# A minibinder against bacterial DNA ligase

The binder covers a mostly helical surface of DNA ligase from Pseudomonadota, where phenylalanine, leucine and isoleucine side chains lie among polar and charged groups.

Target sequence: MNDVEFQVGRTGAITPVAKLEPVFVAGVTVSNATLHNGDEIERLNIAIGDTVVIRRAGDVIPQIIGVLHERRPDNAKPIIFPTNCPVCDSQIIRIEGEAVARCTGGLFCAAQRKEALKHFVSRKAMDIDGVGGKLIEQLVDRELIHTPADLFKLDLTTLTRLERMGAKSAENALNSLENAKSTTLARFILL

Starting binder: DNKRYEKAKKILQRERSKITKKESKEVAKYIKQMFSDLKKGKLNEKQMRNLNTLLMLVSKALQ

Backbone model:
């Protein structure tokens, strides 16, 4: 395990992700594995530099299930769980009784904004077929959107300036956004 | 108007199974009006925040 990255989810959840030497397992290259939370890091007694045992079952994200402590190098470094969000520097808190620590930044946190908007367009939510996660990432990274309503203000000129966005792809995205105004509300009415 | 927003918000904060068909139609009608106003550039900053709140709540209800 070469490093640990602390990822910020759409709810502010802080997830430790181990960065591994790439390994080919079951037809795929694995270079990341989840540590789930700070309690799991403590339970495993894991350090940066450790040799780890990973498990991958089906399409599930690989996870660390054990540590080979006898192989620990002399220069192993402890994993320090952050007190402030690595993205927006807002305070990280953990509510008593919960395993997951959370950034308090909300939509002011760029990572939470990106993940929340990716979820918003996804099949589990608004199901905007022409607007994918990579498009959302570009729009957020370029500060062209901050909120869901900003999606519905986009125009052709803005979209055609993006990487991998030609006029046809931009028109398809705008048509999907327009259709979502009616088709998604119809889905809501049928609840 | 702020009363329509608060009513729509209150309806959407309830469990999905407890929202009546009449209530869901009322919410949808209000949101469609807000989309029309957005297209016309008629939403102020407060109304934009209100639209965003309702869109996130609808997104959650569809989950």

All structures here are computer models, and effects on binding are predicted from them rather than measured. The binder has three helices, and every mutation is in the binder. Each trial is compared with the reference, meaning the best design so far.

## Helix 3 and the binder's loops

Trial 1. S59A removes the hydroxyl from a helix 3 serine that rests against target F120. Does the variant represent a predicted improvement in binding?

Result: Yes, an improvement, and S59A enters the reference. Alanine keeps the contact with F120. A methyl group probably suits this aromatic neighbor better than a hydroxyl, and alanine also favors helices.

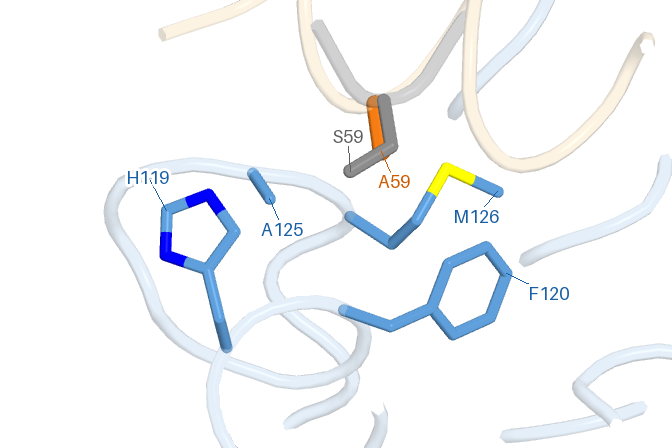
S59A beside target H119, F120, A125 and M126, with the old side chain gray, the new one orange and target residues blue. Only one of the repeated predictions is pictured each time, with dashes for its possible hydrogen bonds; the text follows the consensus of the predictions, so the two can differ.

Trial 2. Binder R16, in a loop, hydrogen-bonds to the backbone of target F188 and L191. Binder N52, in helix 3, hydrogen-bonds to target T147 and the backbone of A149. Does R16V/N52K make the modelled association less stable?

Result: Yes, much less stable, and the reference stands. The model finds no reliable placement for the binder. Valine's side chain cannot form hydrogen bonds, and lysine cannot mimic asparagine's short amide, so either mutation could be responsible.

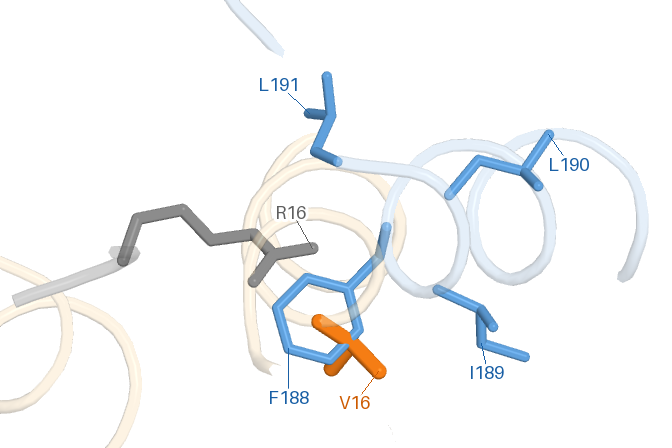
R16V, laid onto the earlier design's pose, near target F188, I189, L190 and L191.

Trial 3. Binder K32, in helix 2, lies against target L185, while the terminal Q63 hydrogen-bonds to target H119 and, backbone to backbone, to K124. In the model, does K32E/Q63F tighten or loosen the complex?

Result: It loosens the complex greatly, and the pair is dropped. Again the binder's position is uncertain. The charge reversal at 32, the loss of the amide at 63, or both may be to blame.

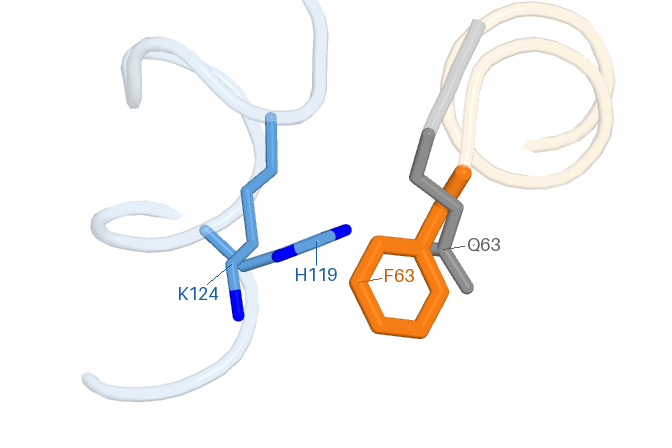
Q63F near target H119 and K124.

## The contact faces of helices 2 and 3

Trial 4. Binder S24, in helix 2, contacts target F188 and I189. Binder M48, in helix 3, only grazes target A149, D150 and K153. True or false: S24R/M48E is predicted to cost the binder some binding.

Result: False; it gains predicted binding, and both mutations are kept. R24 lies along target F188, I189 and L191 and hydrogen-bonds to their backbone, while binder R16 loses its bond to L191. E48 rests on target A149 and forms a salt bridge with K153, though it also approaches the like-charged D150. Either new side chain could supply the gain.

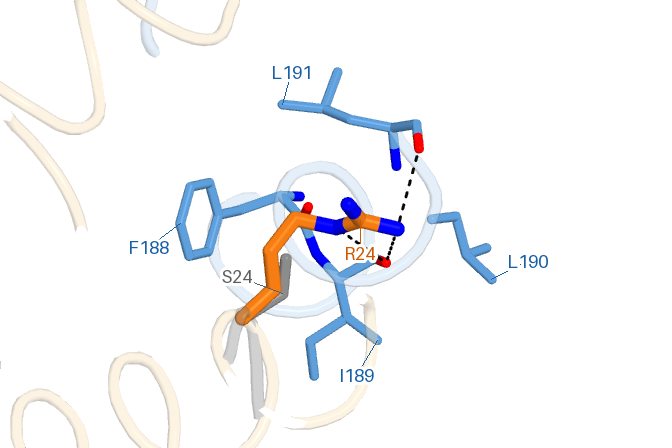
S24R beside target F188, I189, L190 and L191.

Trial 5. V58L enlarges a helix 3 side chain that touches target F188. Should it be considered a gain-of-binding variant in the model?

Result: Yes, it gains predicted binding and joins the reference. L58 reaches target M126 as well as F188, and binder L62 shifts from target L191 to T184. Leucine probably fills this hydrophobic space better, and it is a better helix former than valine.

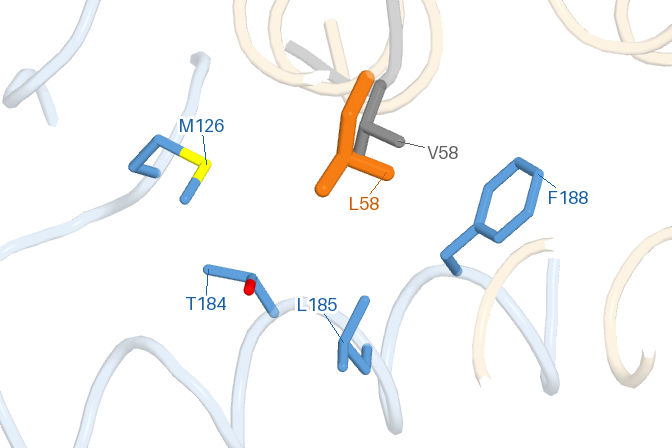
V58L among target M126, T184, L185 and F188.

## Helix 1 and the rim around target F188

Trial 6. K3P replaces a lysine early in helix 1 that has no lasting target contact. Would predicted binding differ from that of the reference?

Result: No, essentially not, so K3 stays. Proline also makes no steady contact, and it is often tolerated in a helix's first turn.

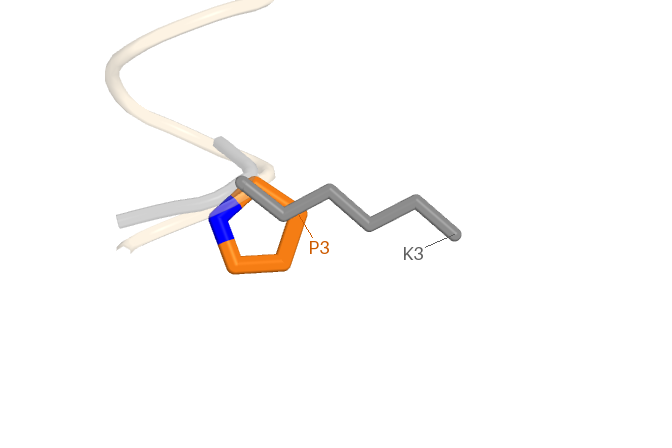
K3P, with no target residue close enough to draw.

Trial 7. K21R changes a helix 2 lysine that just brushes target I189. Does it represent a predicted improvement?

Result: No; modelled binding is neither better nor worse, and K21 stays. Arginine skims target I189 and L190, apparently too lightly to matter.

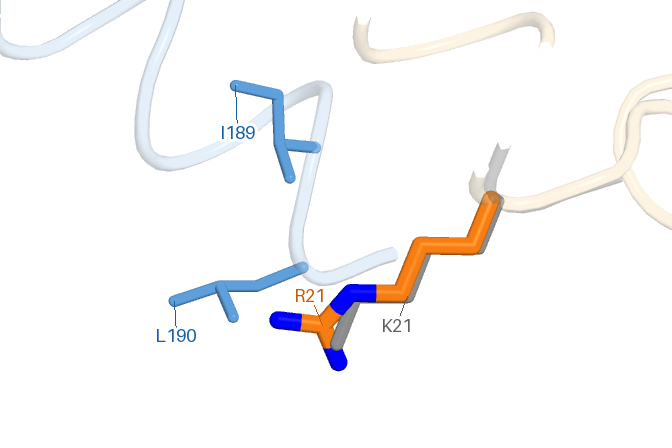
K21R near target I189 and L190.

Trial 8. K21R/A61Q pairs that same mutation with a change to a helix 3 alanine touching target F188. Does it make the modelled association less stable?

Result: No, stability is about the same, and neither mutation is kept. R21 makes the same light contacts, and Q61 still touches F188, perhaps with its amide toward solvent.

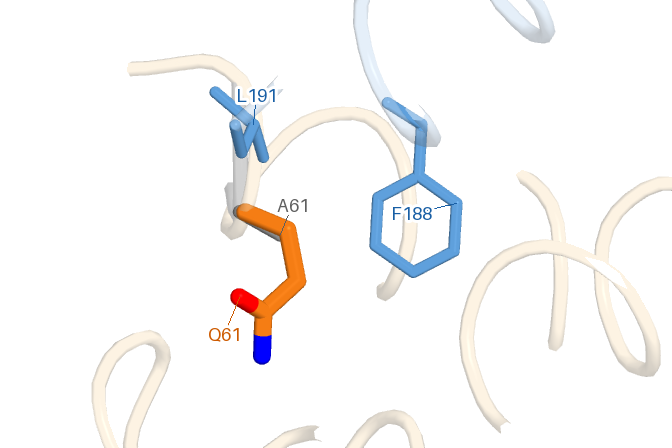
A61Q beside target F188 and L191.

Trial 9. R24Y replaces the arginine bonded to the backbone of target F188, I189 and L191. In the model, does it tighten or loosen the complex?

Result: It loosens the complex greatly, so R24 stays. Tyrosine touches the same residues without the hydrogen bonds. Farther away, binder E48 loses contact with target A149, and binder L55 with target F152. The rigid ring may fit poorly and shift the binder.

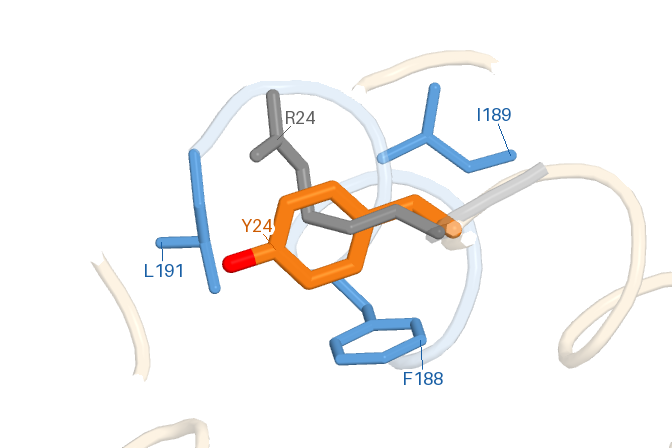
R24Y beside target F188, I189 and L191.

Trial 10. L62V shortens a helix 3 side chain lying against target T184, R187 and F188. True or false: it is expected to cost some binding.

Result: False; predicted binding is retained, though without a gain the reference is unchanged. Valine keeps those contacts and adds target A125, while binder L58 trades target M126 for T184. The hydrophobic packing seems able to adjust.

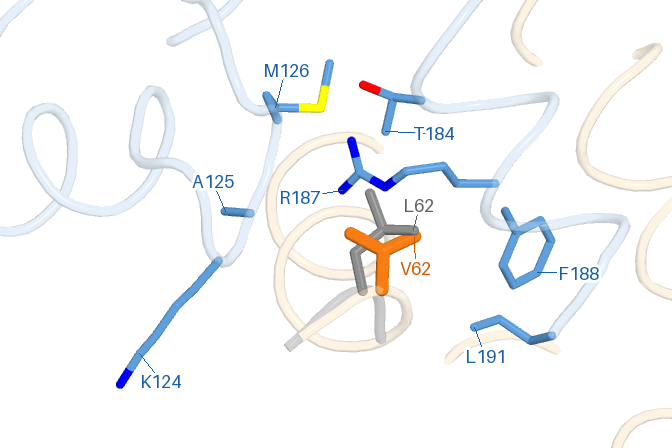
L62V among target K124, A125, M126, T184, R187, F188 and L191.

Trial 11. R24A cuts the backbone-bonding arginine down to a methyl group. Should it be considered a gain-of-binding variant in the model?

Result: No, predicted binding is neutral, and R24 stays. Alanine touches target F188 and I189, and binder I19 now meets F188. The arginine's hydrogen bonds thus appear dispensable, which points to shape as tyrosine's problem. It also hints, without proof, that M48E contributed in trial 4.

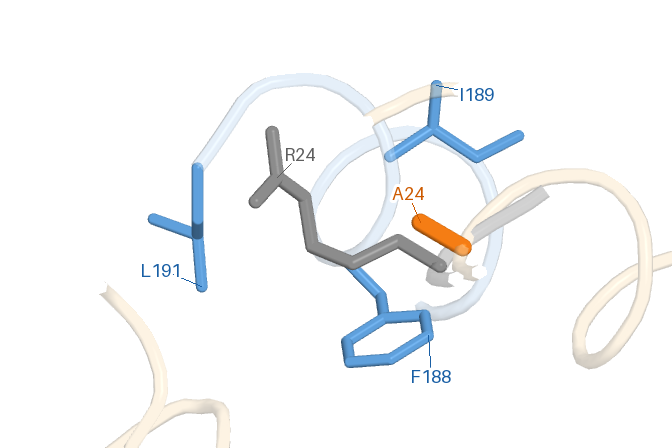
R24A beside target F188, I189 and L191.

Trial 12. A61V puts a branched side chain where alanine meets target F188. Would predicted binding differ from that of the reference?

Result: No, essentially not, and A61 stays. Valine still touches F188, while binder L58 loses target M126 and binder L62 loses target T184. As with glutamine, extra bulk here seems to add nothing.

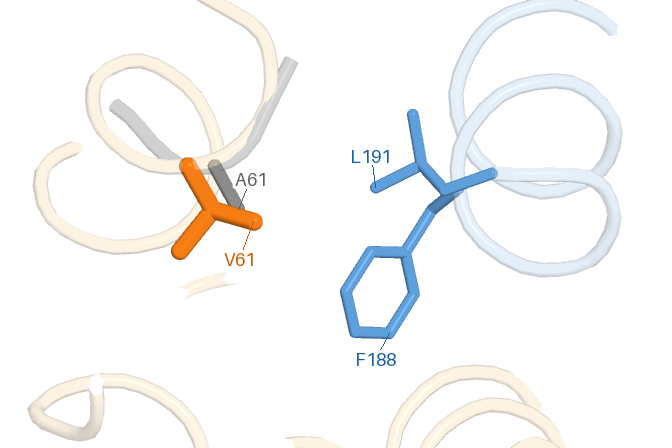
A61V beside target F188 and L191.

## Along the three helices

Trial 13. A59P replaces the helix 3 alanine, which in the reference contacts target F120 and M126. Does it represent a predicted improvement?

Result: No, a regression, so A59 stays. Proline touches target A125 instead. Binder L55 loses target F152 and binder L58 loses target M126, despite new contacts from binder F35 and M56. Lacking a backbone NH, proline probably distorts the helix.

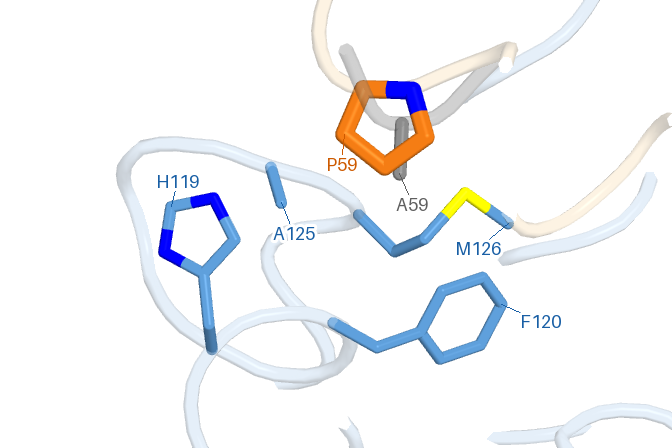
A59P near target H119, F120, A125 and M126.

Trial 14. K25L changes a helix 2 lysine that rests on target I189. Does it make the modelled association less stable?

Result: No, stability is about the same, and K25 stays. Leucine makes the same contact, which lysine's hydrocarbon stem probably serves equally well.

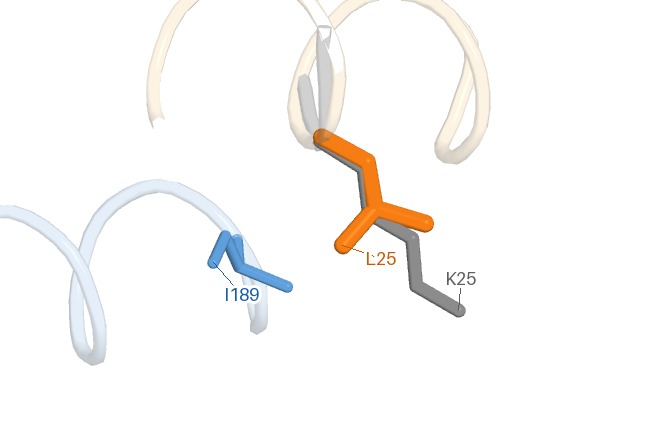
K25L beside target I189, with the old binder laid onto the new pose.

Trial 15. In helix 3, binder K60 has no persistent target contact and A61 touches target F188. In the model, does K60E/A61Q tighten or loosen the complex?

Result: Neither; predicted binding is about unchanged, and the pair is dropped. Q61 keeps the F188 contact. E60 stays clear of the target, which likely explains why reversing the charge matters little.

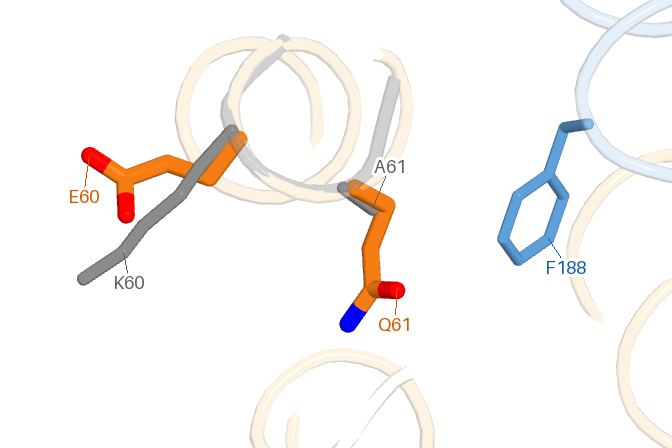
K60E/A61Q near target F188.

Trial 16. Binder L12, in helix 1, contacts target F188, while binder K39, in helix 2, grazes target E178. True or false: L12A/K39R is expected to cost some binding.

Result: False; predicted binding is retained, and the reference stands. A12 no longer reaches the target, R39 only grazes E178, and some packing around target P148 and A149 lapses. L12's contact may be peripheral, although compensation by R39 cannot be excluded.

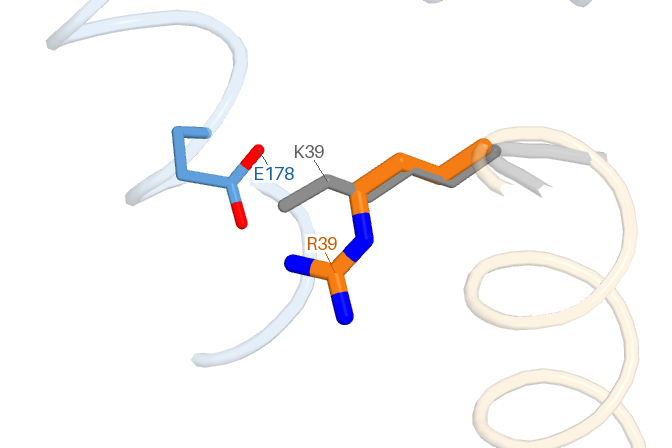
K39R near target E178.

Trial 17. A8S adds a hydroxyl to a helix 1 residue with no steady target contact. Should it be considered a gain-of-binding variant in the model?

Result: No, predicted binding is neutral, and A8 stays. Serine likewise remains away from the interface.

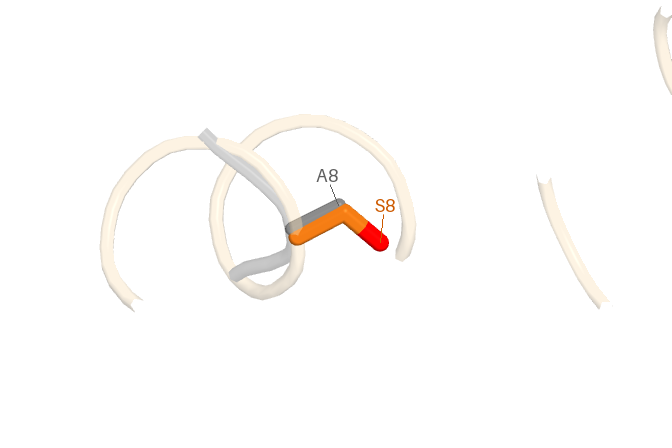
A8S, with no target residue close enough to draw.

## The interface as a whole

The best design is S24R/M48E/V58L/S59A, from trial 5. It is predicted to bind far better than the starting binder, and its interface is modelled with confidence.

Final binder: DNKRYEKAKKILQRERSKITKKERKEVAKYIKQMFSDLKKGKLNEKQERNLNTLLMLLAKALQ

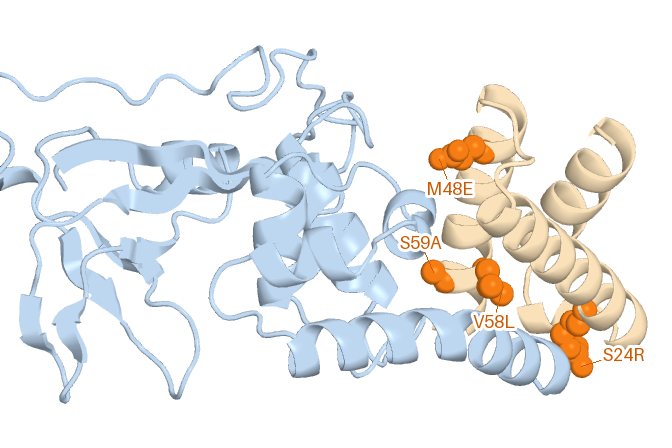
The final complex, with the target pale blue, the binder pale orange and side chains that differ from the start as orange spheres.

The predictions favor a hydrophobic center, with alanine at binder position 59 against target F120 and M126, and leucine at 58 between target M126 and F188. Leucine or valine serves at 62. Binder V27, A28, I31, F35, L38 and L55, never varied, extend this nonpolar face across target F152, L185, F188 and I189.

At the edges, the favored design has glutamate at 48 near target K153, and arginine at 24, where alanine does about as well. Binder N52 and Q63 hydrogen-bond to target T147 and H119. They are worth preserving along with R16 and K32, although these four were changed only in pairs. The substitutions tried at binder positions 3, 8, 12, 21, 25, 39, 60 and 61 make little difference. The predictions argue against tyrosine at 24, proline at 59, and the pairs R16V/N52K and K32E/Q63F.